A glutamate set among helical leucines marks this site on a PilZ domain-containing protein from Methylomonas. Nearby lie an arginine-rich strand, an acidic loop and a hydrophobic stretch at the C-terminus. The binder is a nanobody, numbered sequentially along its chain rather than by an antibody scheme. Every structure and every verdict on binding here comes from prediction, not measurement.

Target sequence: MTPKDLPMIDFDELDLEIELDSLLINKRISVRYRRNDIQAMLKTRSFLFPRLFRVALLDISSKGAAIISHKKLRSNSRVSFFLQFKDGRRFTISGKVANTQAAPRYGLKFDTYQTELAEHLLHTQTDLLFG

Starting nanobody: QVQLVESGGGSVQAGGSLRLSCAASGSIGSLVYMGWYRQAPGKQRELVAAIVGEGIELYADFVKGRFTISRDNAKNTVYLQMNSLKPEDTAVYYCKAVFRSRRNPRKAHSYWGQGTQVTVSS

At the outset, the nanobody's Y33 in CDR1 hydrogen-bonds to that glutamate, target E19. CDR2 covers the target's leucines and strand, while CDR3 follows the acidic loop and also reaches target L128. Each candidate is compared with the parent sequence, meaning the best design so far, and all edits are to the nanobody.

A108G removes a CDR3 methyl group that rests on target L16, at a residue whose backbone bonds to target L14. The edit is not predicted to move binding. The backbone bond survives and nanobody R100 now meets L16, so the methyl seems dispensable. The parent sequence stays.

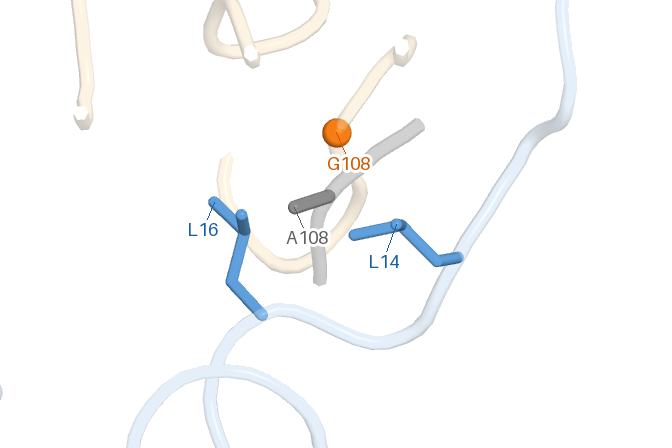
A108G beside target L14 and L16, with the old side chain in gray, the new one in orange and target residues in blue. In every panel, a dashed line is a polar contact in that particular model; the text counts only contacts that most of the models share.

Y33R/L58I/R100F replaces the tyrosine on target E19 and L23, a CDR2 leucine against target L23, L24, I29 and V31, and the arginine that bonds to the backbone of target L128. The predicted outcome is a large loss of engagement. No reliable complex emerges, so the blame cannot be divided among the edits, and none is kept.

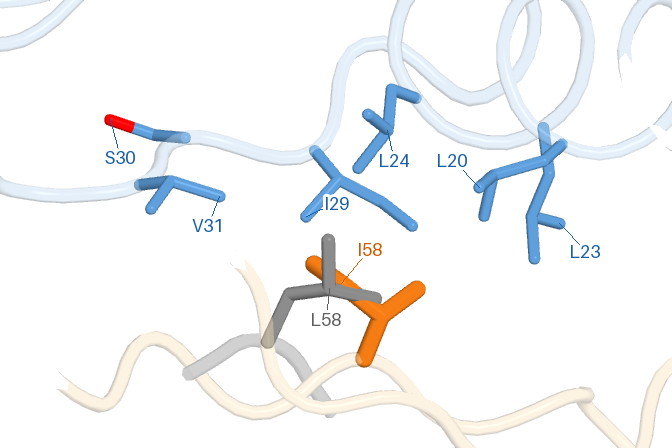
L58I with target L20, L23, L24, I29, S30 and V31.

P105S changes a CDR3 proline that only grazes target L16. After the edit, predicted affinity is about the same. The serine finds no lasting partner, and nanobody S110 slips off target L14. The position probably contributes little, and the proline stays.

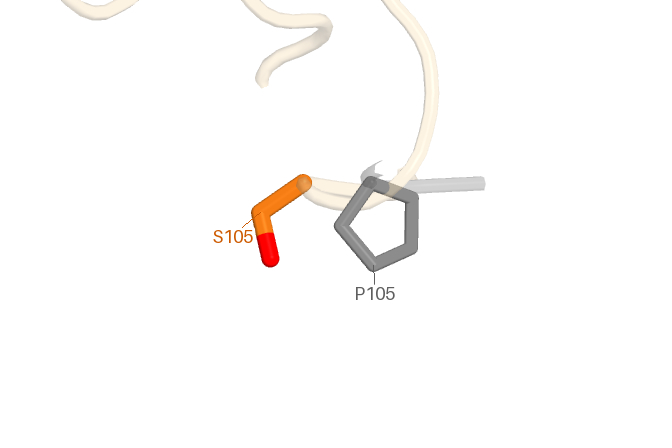
P105S, with the old binder laid onto the new pose and no target residue close enough to draw.

L58A shortens the CDR2 leucine lying against target L23, L24, I29 and V31. The nanobody is now predicted to bind more readily. The alanine makes only light contact, but new backbone hydrogen bonds join nanobody G55 to target R34 and nanobody E57 to target R32, while CDR3 loosens its hold on target E13. Removing bulk plausibly lets CDR2 settle along the target strand. This becomes the parent sequence.

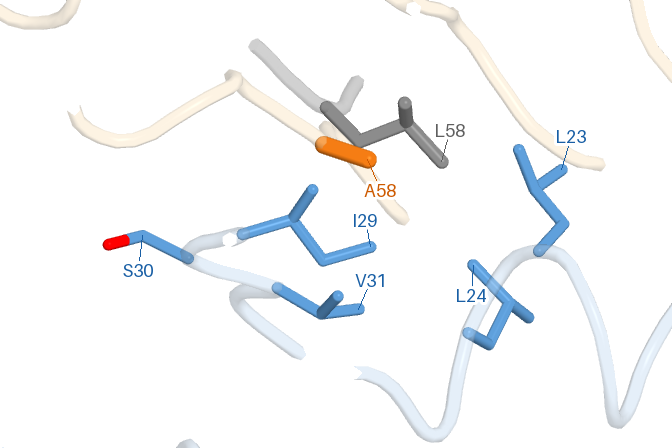
L58A with target L23, L24, I29, S30 and V31.

A108R puts a long, charged side chain where alanine meets target L16. It sharply impairs predicted binding, and the nanobody cannot be placed with confidence. Since glycine is tolerated here, arginine may simply be too large for this hydrophobic spot. The edit is dropped.

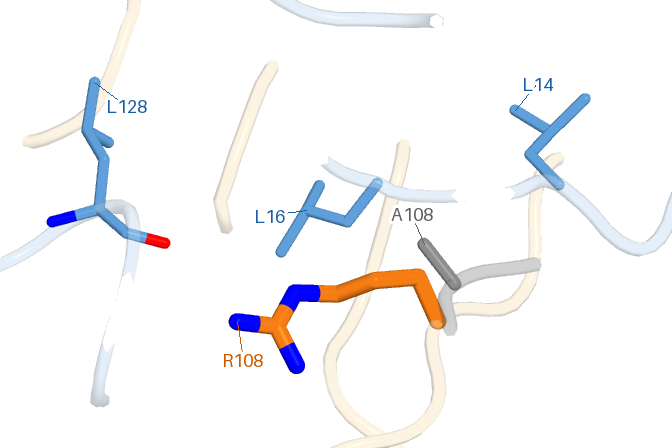
A108R laid onto the earlier design's pose, with target L14, L16 and L128.

Y33V/V52Y/Y111L alters the tyrosine on target E19 and L23, the CDR2 valine against target L24 and L128, and a CDR3 tyrosine that by now has no stable contact. For engagement, the computed result is a heavy loss, with no dependable pose. Valine cannot bond to E19, and a ring at 52 may crowd the leucines, but neither effect is isolated. The parent sequence stands.

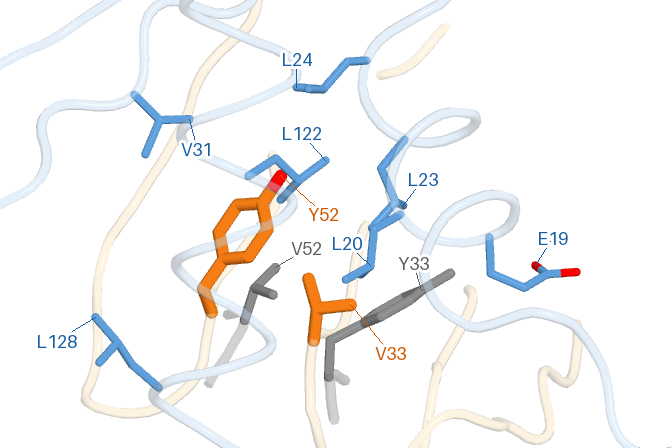
V52Y and Y33V with target E19, L20, L23, L24, V31, L122 and L128.

R100Q swaps the CDR3 arginine that bonds to the backbone of target L128 for a shorter, neutral residue. Expected affinity is much lower afterward. The glutamine lies against target F130 without making that bond, and nanobody V52 loses target L24 and L128. Arginine's reach and hydrogen-bond donors appear to hold the target's C-terminal stretch against the nanobody, and it is retained.

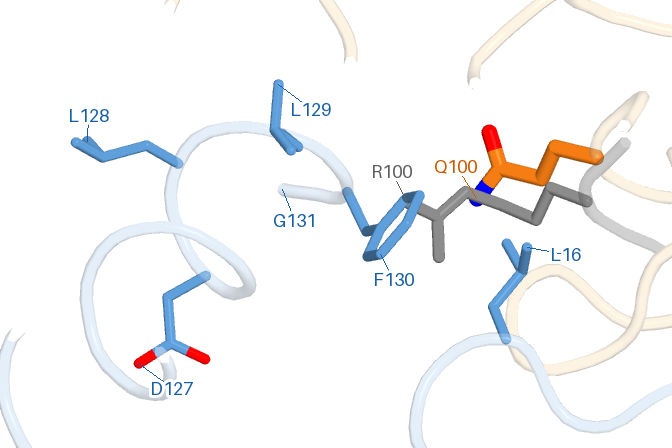
R100Q with target L16, D127, L128, L129, F130 and G131.

G55Y/I56F/E57A rewrites a run of CDR2, where G55 pairs with the backbone of target R34, I56 nestles against target Y33 and Q125, and E57 holds target R32 by both backbone and salt bridge. The nanobody is modelled to bind far less readily, and no trustworthy pose results. Added ring bulk or the missing charge could each disturb the pairing. The set is discarded.

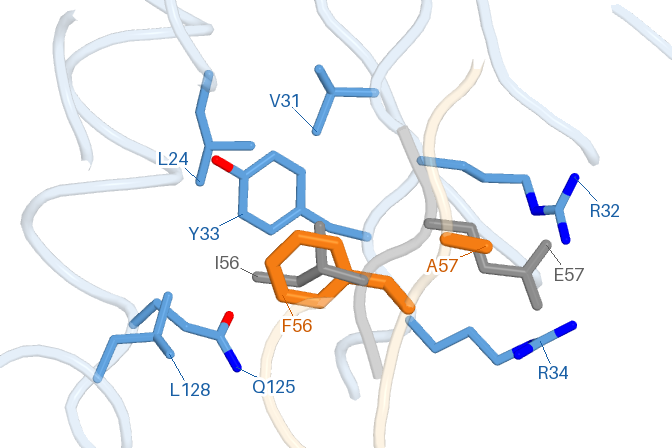
I56F and E57A laid onto the earlier design's pose, with target L24, V31, R32, Y33, R34, Q125 and L128.

E57P/Y59F/H109L changes the glutamate paired with target R32, the tyrosine whose backbone bonds to target S30, and a histidine that brushes target F11. Together they badly impair predicted binding and leave the pose uncertain. Proline has neither a backbone NH nor a charge to offer R32, which makes it a likely but unproven cause. Nothing carries forward.

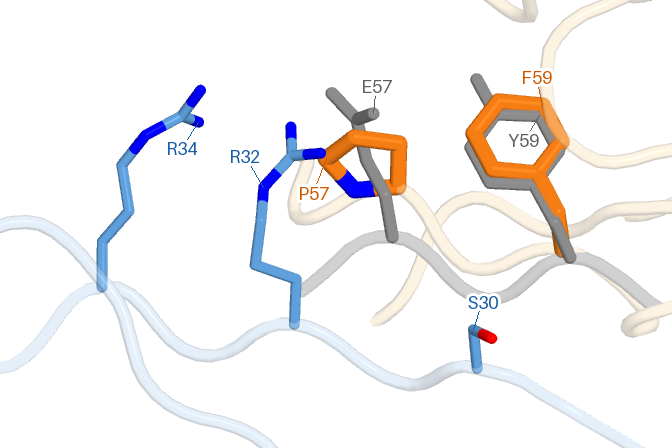
E57P and Y59F laid onto the earlier design's pose, with target S30, R32 and R34.

G55E/K107D/H109K edits the glycine paired with target R34, a CDR3 lysine without a stable partner, and the histidine near target F11. The outcome for predicted engagement is a steep loss. E55 keeps the backbone bond and leans on R34, but D107 brings negative charge close to target E13. Nanobody V52 leaves target L24 and L128, and the R100 bond moves from target L128 to L129. Repulsion at the acidic loop may contribute, though no edit is tested alone. The parent sequence is unchanged.

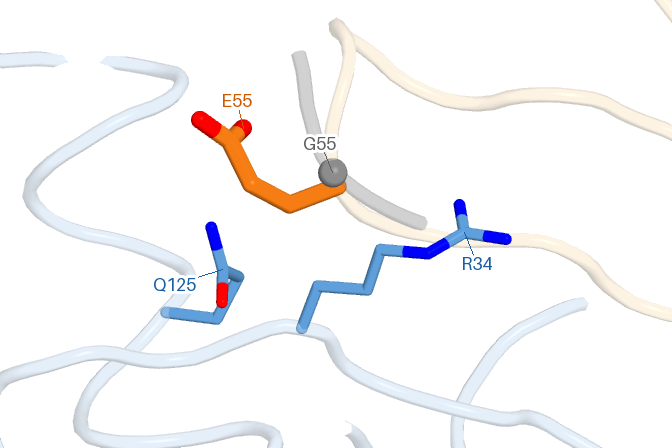
G55E with target R34 and Q125.

G53V adds a branched side chain to a CDR2 glycine that skims target D127 and L128. After this edit, computed affinity is far lower. The valine only grazes target L129, while nanobody V52 loses target L24 and R100 loses its bond to target L128. There seems to be too little room for valine, or the loop may need a backbone shape that glycine allows. Glycine stays.

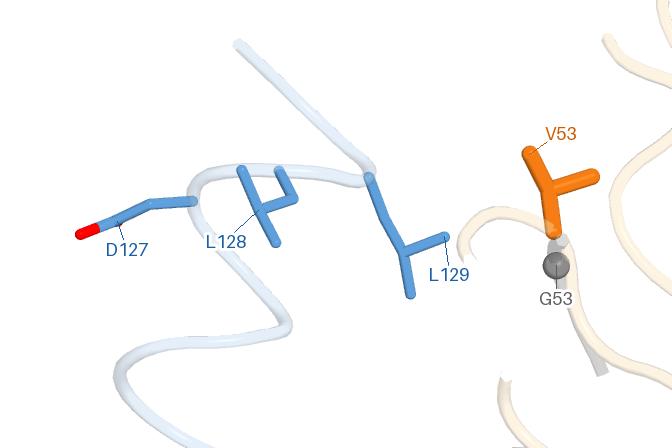
G53V with target D127, L128 and L129.

G55W/E57Q/R100A changes the residues bonded to target R34, R32 and L128, respectively. The nanobody is now expected to bind much less readily. W55 spreads over target R34, Q125 and L129 and the strand's backbone bonds persist, but the R32 salt bridge is gone, A100 has no steady contact, and V52 again leaves its leucines. The resemblance to R100Q suggests that losing the arginine is part of the cause. The edits are not kept.

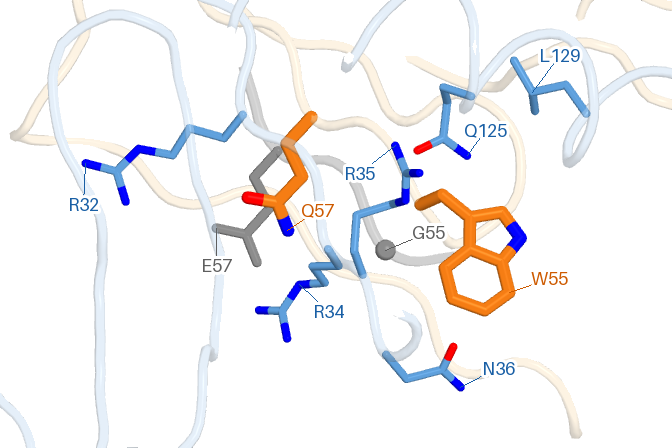
G55W and E57Q with target R32, R34, R35, N36, Q125 and L129.

I56R replaces the CDR2 isoleucine against target Y33 and Q125. It severely impairs modelled binding, and no convincing complex forms. A compact hydrophobic side chain probably suits this spot better than a long, charged one, especially beside the target's own arginines. Isoleucine stays.

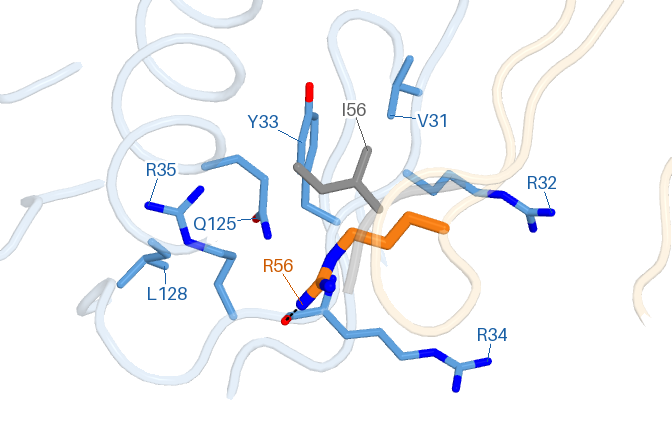
I56R with target V31, R32, Y33, R34, R35, Q125 and L128.

A108L enlarges the alanine on target L16 while keeping it hydrophobic. The predicted effect on engagement is a large loss. The leucine reaches target F11 as well as L16, but the pose shifts and nanobody Y33 comes away from target E19 and L23. Taken with the glycine and arginine results, this points to a size limit at 108. The edit is dropped.

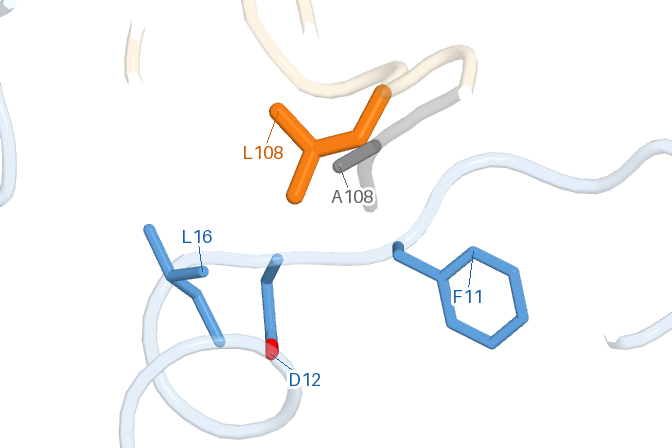
A108L with target F11, D12 and L16, the old binder laid onto the new pose.

I56E/V98M/Y111W changes the isoleucine against target Y33 and Q125, along with two CDR3 residues that lack stable contacts. Predicted affinity afterward is much lower, with no reliable pose. This fits a preference for an uncharged residue at 56, although the larger CDR3 side chains may share the blame. The parent sequence stands.

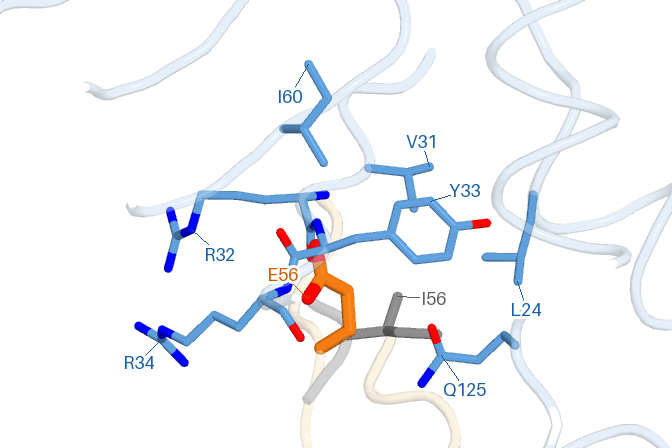
I56E laid onto the earlier design's pose, with target L24, V31, R32, Y33, R34, I60 and Q125.

A58T slightly enlarges the alanine that lightly touches target L24, I29, S30 and V31. The nanobody is predicted to bind far less readily and has no well-defined placement. Size alone is a poor explanation, since the larger leucine gives a pose. Threonine branches next to the backbone, as does the isoleucine tried earlier, which may obstruct strand pairing, and its hydroxyl may suit the nonpolar surroundings poorly. Alanine stays.

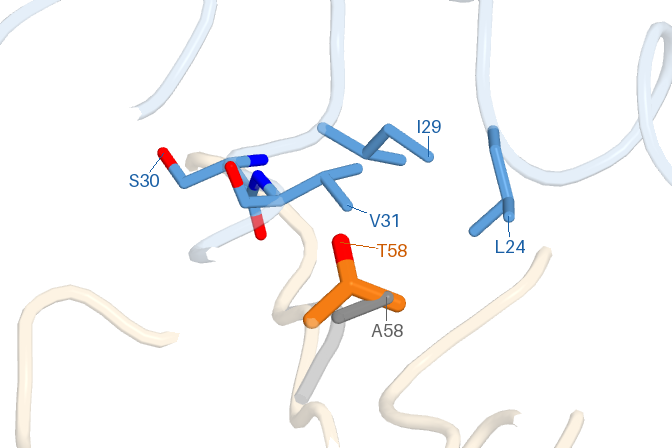
A58T laid onto the earlier design's pose, with target L24, I29, S30 and V31.

G55D/V98L/R102S edits the glycine paired with target R34 and two CDR3 residues with no lasting contact. The combination improves predicted binding. D55 keeps the backbone bond and adds a salt bridge to R34, despite lying near target D127. L98 settles against target L16, E19 and L20, while S102 stays free. Nanobody V32 gains target L128 and R100 also bonds to target L129, though nanobody Y33 gives up E19. The charge pair and the fuller hydrophobic packing are both plausible causes, but cannot be separated. This becomes the parent sequence.

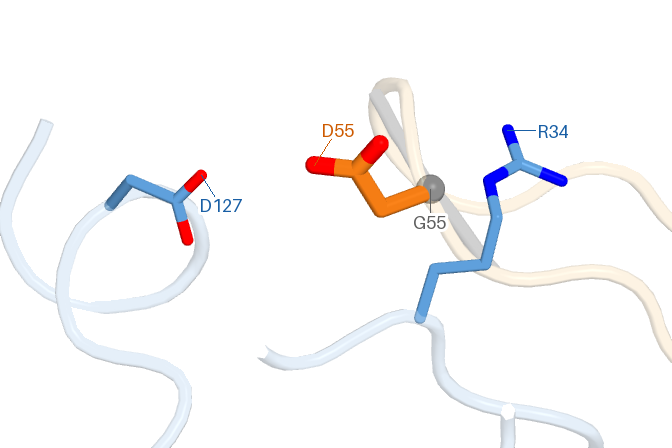
G55D with target R34 and D127.

E54G/D55Q/I56Q changes two acidic CDR2 residues bonded to target R34 and the isoleucine against target Y33 and Q125. The computed outcome for engagement is a major loss, without a credible pose. The edits remove the possibility of that salt bridge and make position 56 polar, and either could matter. They are not kept.

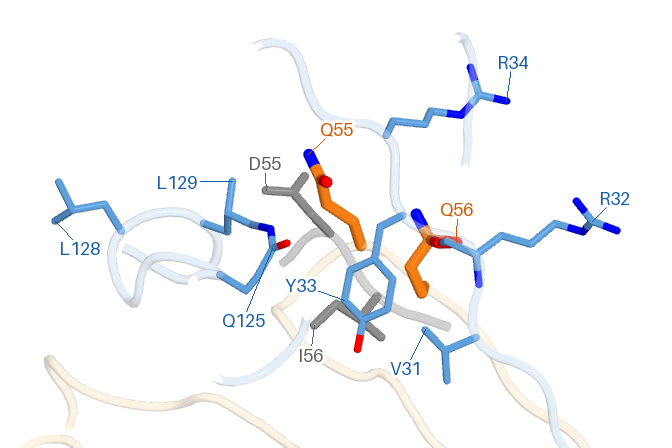
I56Q and D55Q with target V31, R32, Y33, R34, Q125, L128 and L129.

The best design overall carries G55D/L58A/V98L/R102S. It has a confidently modelled interface and is predicted to bind far better than the starting nanobody.

Final nanobody: QVQLVESGGGSVQAGGSLRLSCAASGSIGSLVYMGWYRQAPGKQRELVAAIVGEDIEAYADFVKGRFTISRDNAKNTVYLQMNSLKPEDTAVYYCKALFRSSRNPRKAHSYWGQGTQVTVSS

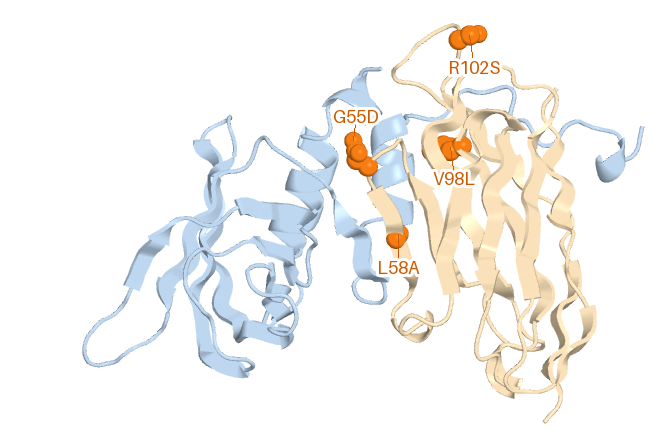
The whole final complex, with the target in pale blue, the binder in pale orange and side chains that differ from the start as orange spheres.

The predictions favor a binder that pairs its backbone with the target from R28 to R34, here through nanobody positions 55, 57, 59 and 61. Along that run they favor alanine at 58, isoleucine at 56 and glycine just before it at 53. Acidic side chains at 55 and 57 complement target R34 and R32, although neither is tested alone. Target L16, L20, L24 and L128 are best covered in these models by modest aliphatic residues such as nanobody V32, V52 and L98, with arginine at 100 bonding to the backbone of target L128 and L129. Target E13 is met by nanobody S101 and R103, while the tyrosine bond to target E19 appears dispensable.

The predictions disfavor threonine at 58, valine at 53, charge at 56, large side chains at 108 and replacing R100. More tentatively, they argue against proline within the paired strand and negative charge facing the target's acidic loop.